The target is a DUF1330 domain-containing protein from Acinetobacter.

Target sequence: MSAYIILIRKELKNKDEMKTYTTLARQASQGFNAEPIVFYGQSIALENIESDGVAIIKFSSMQEAQDWYRSDAYQQAKKHRDLAGEYIVILTEGLS

Starting antibody Fv, with VH and VL each numbered sequentially: VH: QVQLVQSGAEVKKPGASVKVSCKAFGYTFTSDGIHWVRQAPGQGLEWVGWINPNDGGARYAQKFQGRVTMTRDTSISTAYMELSRLRSDDTAVYYCARLLFSENELGYSWGQGTMVTVSS VL: DIQMTQSPSSVSASVGDRVTIACQASQYIYYLLNWYQQRPGKAPQLLIYADDILQSGVPSRFSGSGSGTDFTLTINSLQPEDFATYYCQQDPPYLWTFGGGTKLEIK

Structure prediction before any mutation:
């Protein structure tokens, strides 16, 4: 069962921290089957949310996605994401 | 520090296969993926593919799909790239490369390159 | 896949000149554009990552600019050791695409 991390950016607050986060998060995904299938392309908030960007990262399983999220490397990157902007982040199971 | 050491130069005939090795030193081998890049004489850099050393999963550039196989042996921290049905236009230097972890700084470690010559 | 187009394919310049090299991506690149220097007979070396961040130890005469689809590498006050080929590269996880390269020749 594939799994998806959905990152909805409500507001970009610090562009330099976002660059640092993006760099470190890419490093943190080495060693995982992390596939970006949506990465801040055009997005339109249709209902009940303000967002300036969306990323969706596919993993081979819920366990792999959790291992990535909890890894020391990703948590270091996340310190910069927390400074860079306001996010909603959801992990969900896929159909296949 | 982090070092990637590749196997020596190879001379092959058309139709043969070649297997290039890339041994890693100075880091946990399974922590980072290994890229393979080639460069024909006088030409630009060409990505061949990538392997995840944890599970052996690999992705290949479309051009090489069906002819390249990437593997690894975690017990000796070594990645391999095997290219089959060699043609003269496969003559190139083949590099392995990985991310170099540095606090708040991206880098790459590149192997020294392996010359593969395909000649009749 | 993303296509990366570099221009010019070669440039001749004198020591002390300012040189610019352009790179265009076929799709928007979000903080994932790198620049490499390759001297003859050597492996490529990273100069700039994340569009415009200088790698440690790279002289300040090198700079990157641009975003999205249009990127530029600038060398201010060209030095003899800058004679090399330069590549742009997009750098997402487990997929790399290189530009065709720009050979910088010293007059």

Nothing here is measured: the structures and all effects on binding are a model's predictions.

## Mutant 1: VH 32

VH Asp32Ser is a better predicted binder than the start and becomes the parent. The aspartate only grazes target Gln30, while serine packs against it, perhaps because a small, neutral side chain fits more easily. VL Tyr94 also gains contact with target Pro36.

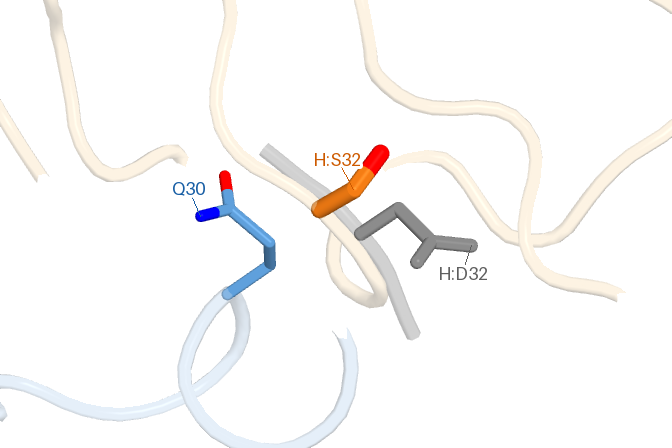
VH Asp32Ser beside target Gln30, with the old side chain gray, the new one orange and the target blue. Each close-up shows one of several predicted models, with close polar atoms joined by dashes; the text counts only contacts that most of the models share.

## Mutant 2: VL 30 and 53

VL Tyr30Glu with VL Ile53Arg is far superior by the score, and both carry forward. The glutamate still rests against target Tyr40 and adds a salt bridge to target Arg9. The arginine keeps contact with target Lys19, forms a salt bridge with target Asp16, and hydrogen-bonds to that residue's backbone and to target Thr20. Charge pairing probably explains the gain, though neither mutation is tested alone.

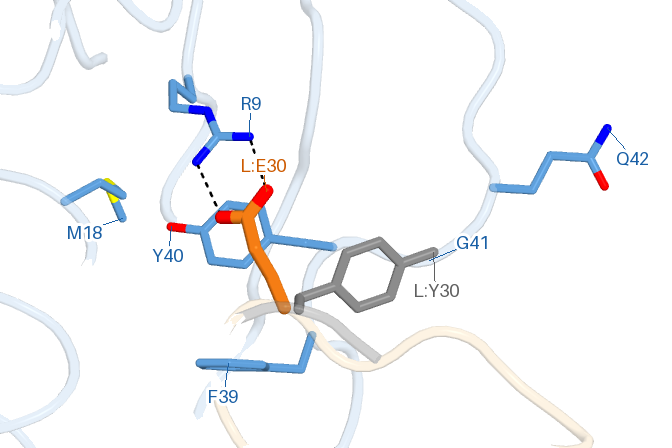
VL Tyr30Glu near target Arg9, Phe39 and Tyr40.

## Mutant 3: VH 99

VH Leu99Tyr comes out about level with the parent, so leucine stays. The ring extends contact from target Gln30 to Arg26 and Gln27, but VH Ser32 and VL Pro93 lose packing on the same stretch, which may cancel the benefit.

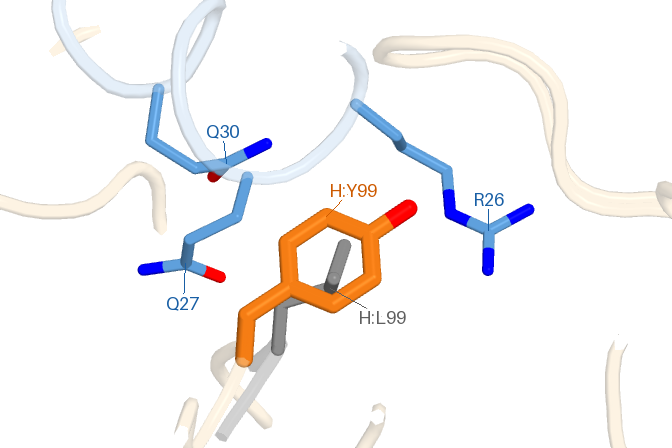
VH Leu99Tyr with target Arg26, Gln27 and Gln30.

## Mutant 4: VH 55, VL 49 and 94

Combining VH Asp55Gln, VL Tyr49His and VL Tyr94Trp gives a poorer predicted binder, and the parent stands. The glutamine looks helpful, replacing a like-charge approach to target Glu64 with a hydrogen bond. However, the tryptophan loses tyrosine's hydrogen bond to the target Ala34 backbone, and VH Asn52 loses its bond to target Gly31. VL 49, in the framework, stays peripheral. The lost bonds may outweigh the gain, but no single mutation can be blamed.

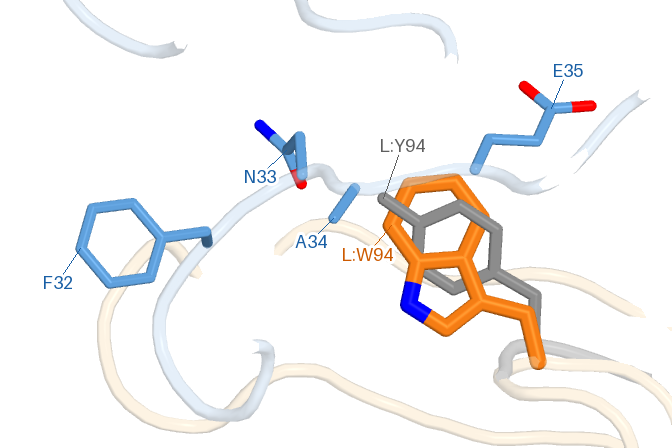
VL Tyr94Trp beside target Ala34 and Glu35.

## Mutant 5: VL 30, 53 and 93

VL Glu30Asn, Arg53Lys and Pro93Ile together are inferior by the score and are dropped. The salt bridges to target Arg9 and Asp16 disappear, as does the hydrogen bond to target Thr20. Lysine keeps the charge but lacks arginine's broad hydrogen-bonding group. The isoleucine finds new contacts with target Ser29 and Ala34, so the polar losses are the likelier cause.

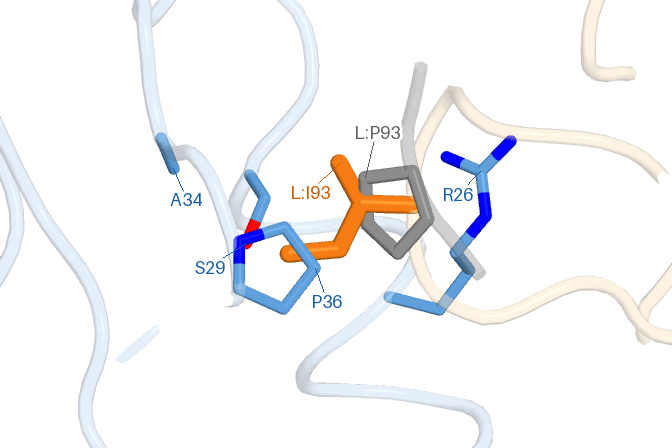
VL Pro93Ile among target Arg26, Ser29, Ala34 and Pro36.

## Mutant 6: VL 32

VL Leu32Asn makes a poorer predicted binder and is not kept. Leucine lies against target Thr22, Arg26 and Phe39, whereas asparagine offers only a hydrogen bond to that arginine. This apparently does not repay the lost nonpolar contact.

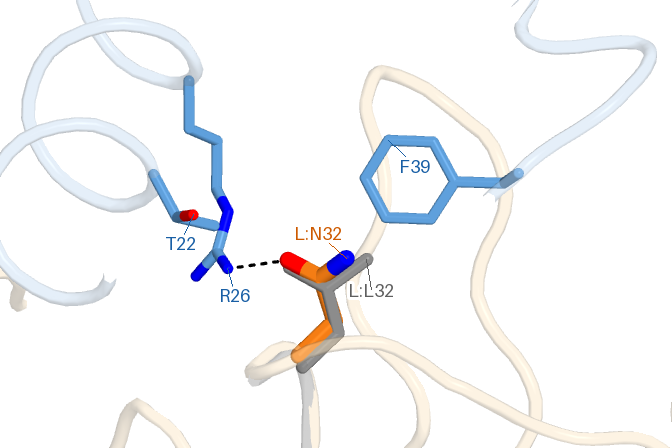
VL Leu32Asn with target Thr22, Arg26 and Phe39.

## Mutant 7: VL 32

With VL Leu32Phe the score is essentially unchanged, and leucine remains. The ring preserves contact with target Arg26 and Phe39, consistent with a preference for hydrophobic residues here. The extra bulk brings no evident advantage, and some VH contacts with target Gln30 and Gly31 lapse.

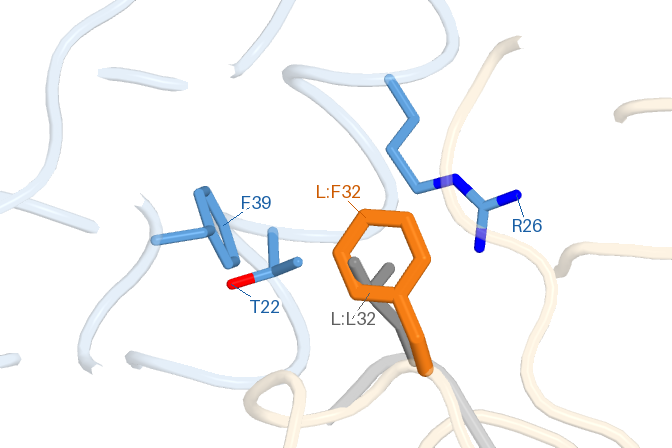
VL Leu32Phe with target Thr22, Arg26 and Phe39.

## Mutant 8: VH 104

VH Asn104Trp is superior by the score and joins the parent. Its own contacts do not explain this: asparagine only skims the target, and tryptophan makes no stable contact. The effect may be indirect, since VH Ser32 trades packing for a hydrogen bond to target Gln30, VH Leu106 meets target Thr23, and VL Tyr94 bonds to target Glu35.

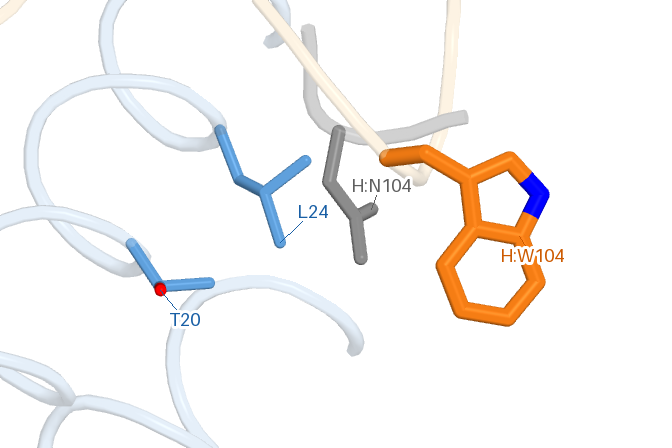
VH Asn104Trp with target Thr20 and Leu24.

## Mutant 9: VL 92 and 94

Pairing VL Pro92Leu with VL Tyr94His yields a comparable predicted binder, so the parent is retained. Leucine adds packing against target Pro36 and Phe39, while histidine gives up the hydrogen bond to target Glu35. Evidently, added contact does not guarantee a gain.

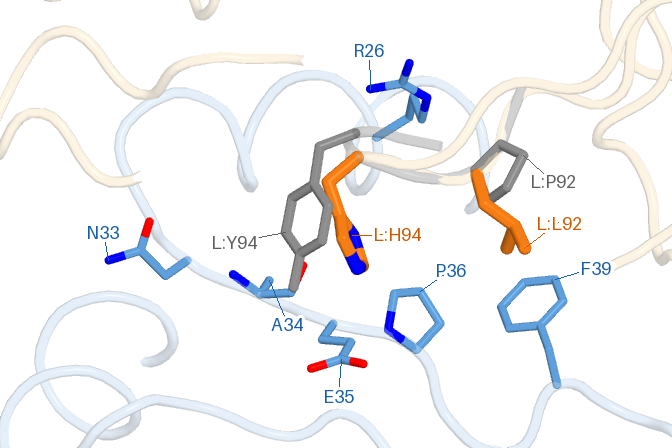
VL Pro92Leu and Tyr94His near target Glu35, Pro36 and Phe39.

## Mutant 10: VH 99

VH Leu99Val is inferior by the score and is discarded. In this parent, leucine spans target Arg26, Gln27 and Gln30. Valine seems too short to reach that helix properly, and the hydrogen bonds to it from VH Ser32 and VH Glu105 also go.

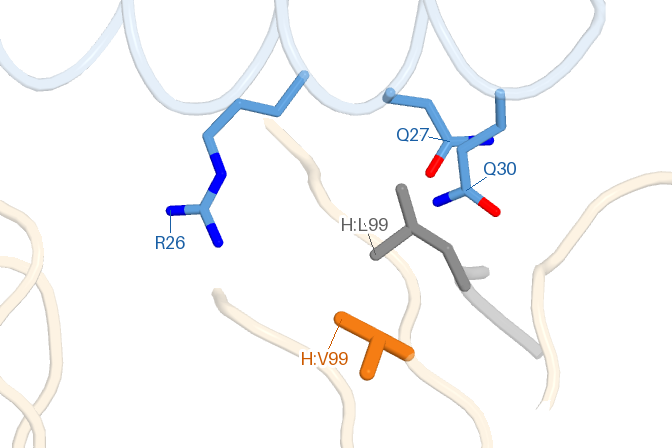
VH Leu99Val facing target Arg26, Gln27 and Gln30.

## Mutant 11: VH 33 and VL 31

VH Gly33Ser plus VL Tyr31Ala produces a far poorer predicted binder, and neither is kept. Serine preserves glycine's backbone hydrogen bond to target Gln30. Alanine, however, touches only target Lys19, where tyrosine also covers Met18 and Thr22. Losing the ring is a plausible cause, although nearby VH contacts also vanish and the serine may contribute.

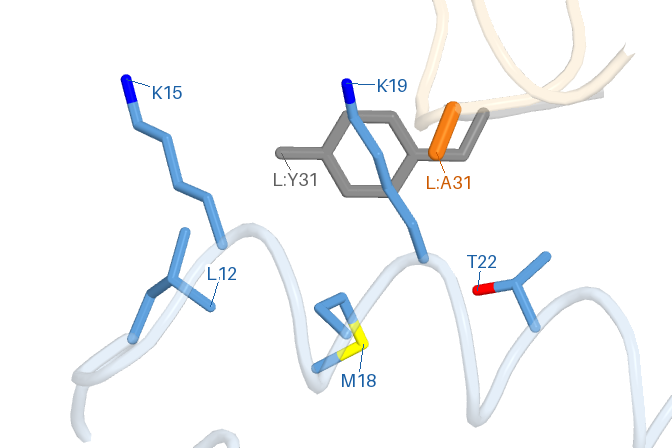
VL Tyr31Ala near target Met18, Lys19 and Thr22.

## Mutant 12: VH 99 and 100

The double mutant VH Leu99Phe and Leu100Ile is inferior by the score, leaving the parent in place. Phenylalanine keeps target Gln27 and Gln30 but loses Arg26, and isoleucine gives up a marginal contact with target Gln27. Either change in shape could disturb how CDR-H3 sits.

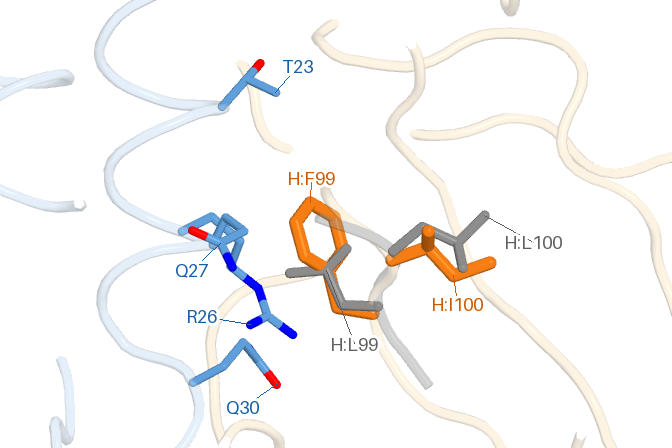
VH Leu99Phe and Leu100Ile with target Thr23, Arg26, Gln27 and Gln30.

## Mutant 13: VH 30 and 31

VH Thr30Arg and VH Ser31Asn together make no real difference to the score and are not carried forward. Old and new side chains alike only brush the target around Gly31, probably too lightly to matter.

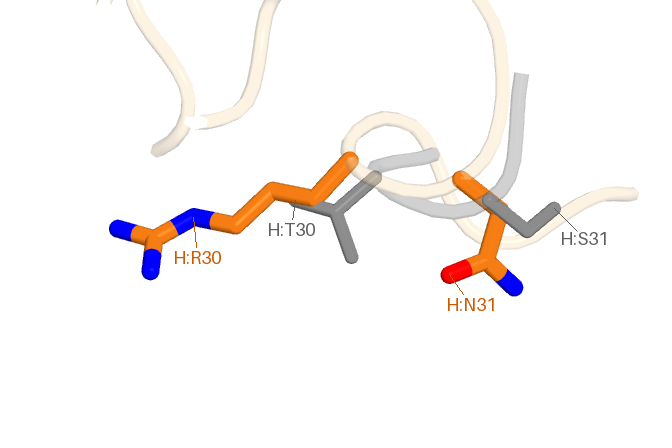
VH Thr30Arg and Ser31Asn, with no target residue close enough to draw.

## Mutant 14: VL 94

On its own, VL Tyr94His roughly ties with the parent, which stays. Histidine exchanges the hydrogen bond to target Glu35 for bonds to the backbone of target Ser29 and Phe32, in what looks like an even trade.

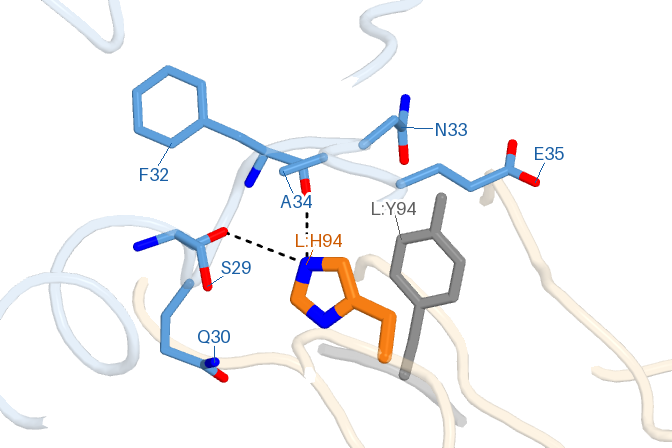
VL Tyr94His near target Ser29, Phe32, Ala34 and Glu35.

## Mutant 15: VL 32, 93 and 94

VL Leu32Val, Pro93Ile and Tyr94His give a better predicted binder, which becomes the parent. Valine loses target Thr22 but holds Phe39. Isoleucine shifts from target Arg26 to Ala34 while keeping Pro36, and histidine again bonds to the backbone of target Ser29 and Phe32. Since histidine alone is neutral, the gain presumably needs at least one of its companions. VL Pro93Ile also appears in the poorer mutant 5, so a losing combination does not rule out its parts.

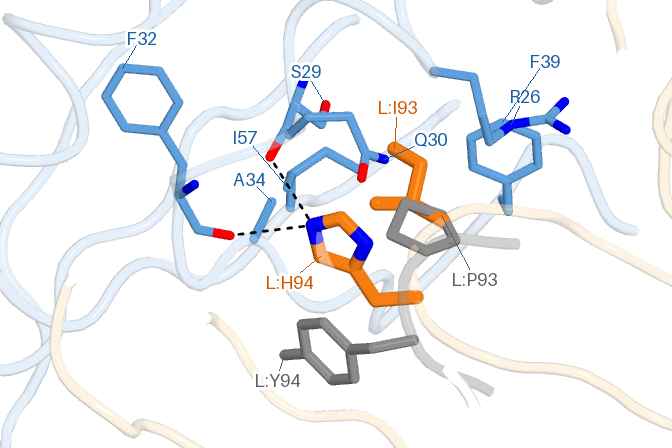
VL Pro93Ile and Tyr94His near target Arg26, Ser29, Phe32 and Ala34.

## Mutant 16: VH 52 and VL 29

VH Asn52Met with VL Ile29Val is a poorer predicted binder and is set aside. Methionine still lies against target Gly31 and Asn33 but cannot reproduce asparagine's hydrogen bonds to them. Valine gains packing against target Phe39, so the missing bonds are the more likely explanation.

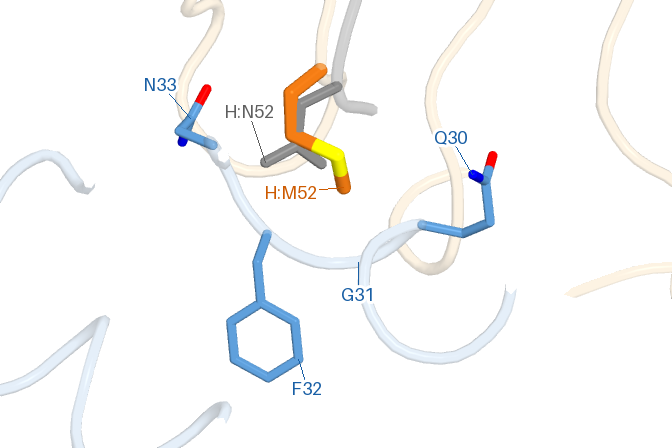
VH Asn52Met beside target Gly31 and Asn33.

## What the predictions favor

The best design is mutant 15, far superior to the start by the score. It carries VH Asp32Ser and Asn104Trp, plus VL Tyr30Glu, Leu32Val, Ile53Arg, Pro93Ile and Tyr94His.

Its sequence: VH: QVQLVQSGAEVKKPGASVKVSCKAFGYTFTSSGIHWVRQAPGQGLEWVGWINPNDGGARYAQKFQGRVTMTRDTSISTAYMELSRLRSDDTAVYYCARLLFSEWELGYSWGQGTMVTVSS VL: DIQMTQSPSSVSASVGDRVTIACQASQYIEYVLNWYQQRPGKAPQLLIYADDRLQSGVPSRFSGSGSGTDFTLTINSLQPEDFATYYCQQDPIHLWTFGGGTKLEIK

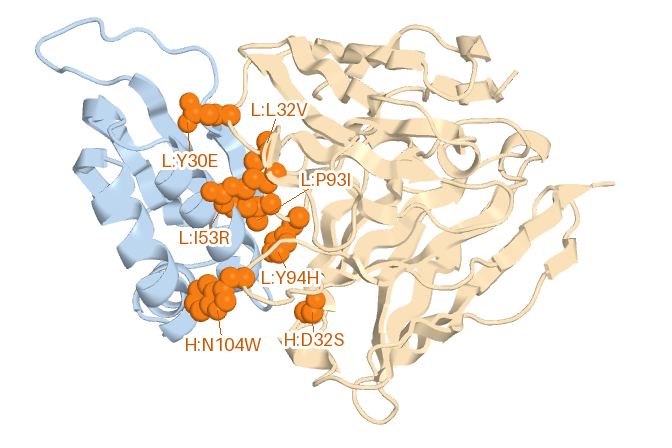
The final complex, with the target pale blue, the binder pale orange and side chains that differ from the start as orange spheres.

On VL, the predictions favor complementary charges: VL Glu30 for target Arg9 and VL Arg53 for target Asp16. The salt bridges from VL Asp52 to target Lys19 and VL Asp91 to target Arg26 fit this pattern, though neither position is varied. Packing appears to call for tyrosine at VL 31 and a hydrophobic residue at VL 32 against target Phe39. VL Ile93 and His94 are favored in combination with VL Val32.

On VH, they favor a small serine at 32 beside target Gln30, leucine's reach at 99 (tyrosine is tolerated), and a hydrogen-bonding asparagine at 52. Tryptophan at VH 104 helps for unclear reasons.

They disfavor shortening VH 99 to valine or putting polar asparagine at VL 32. Judging from combined mutants, it is also best to avoid removing the VL 31 ring, breaking the salt bridges, or giving up hydrogen bonds to the target's Gly31 to Ala34 loop.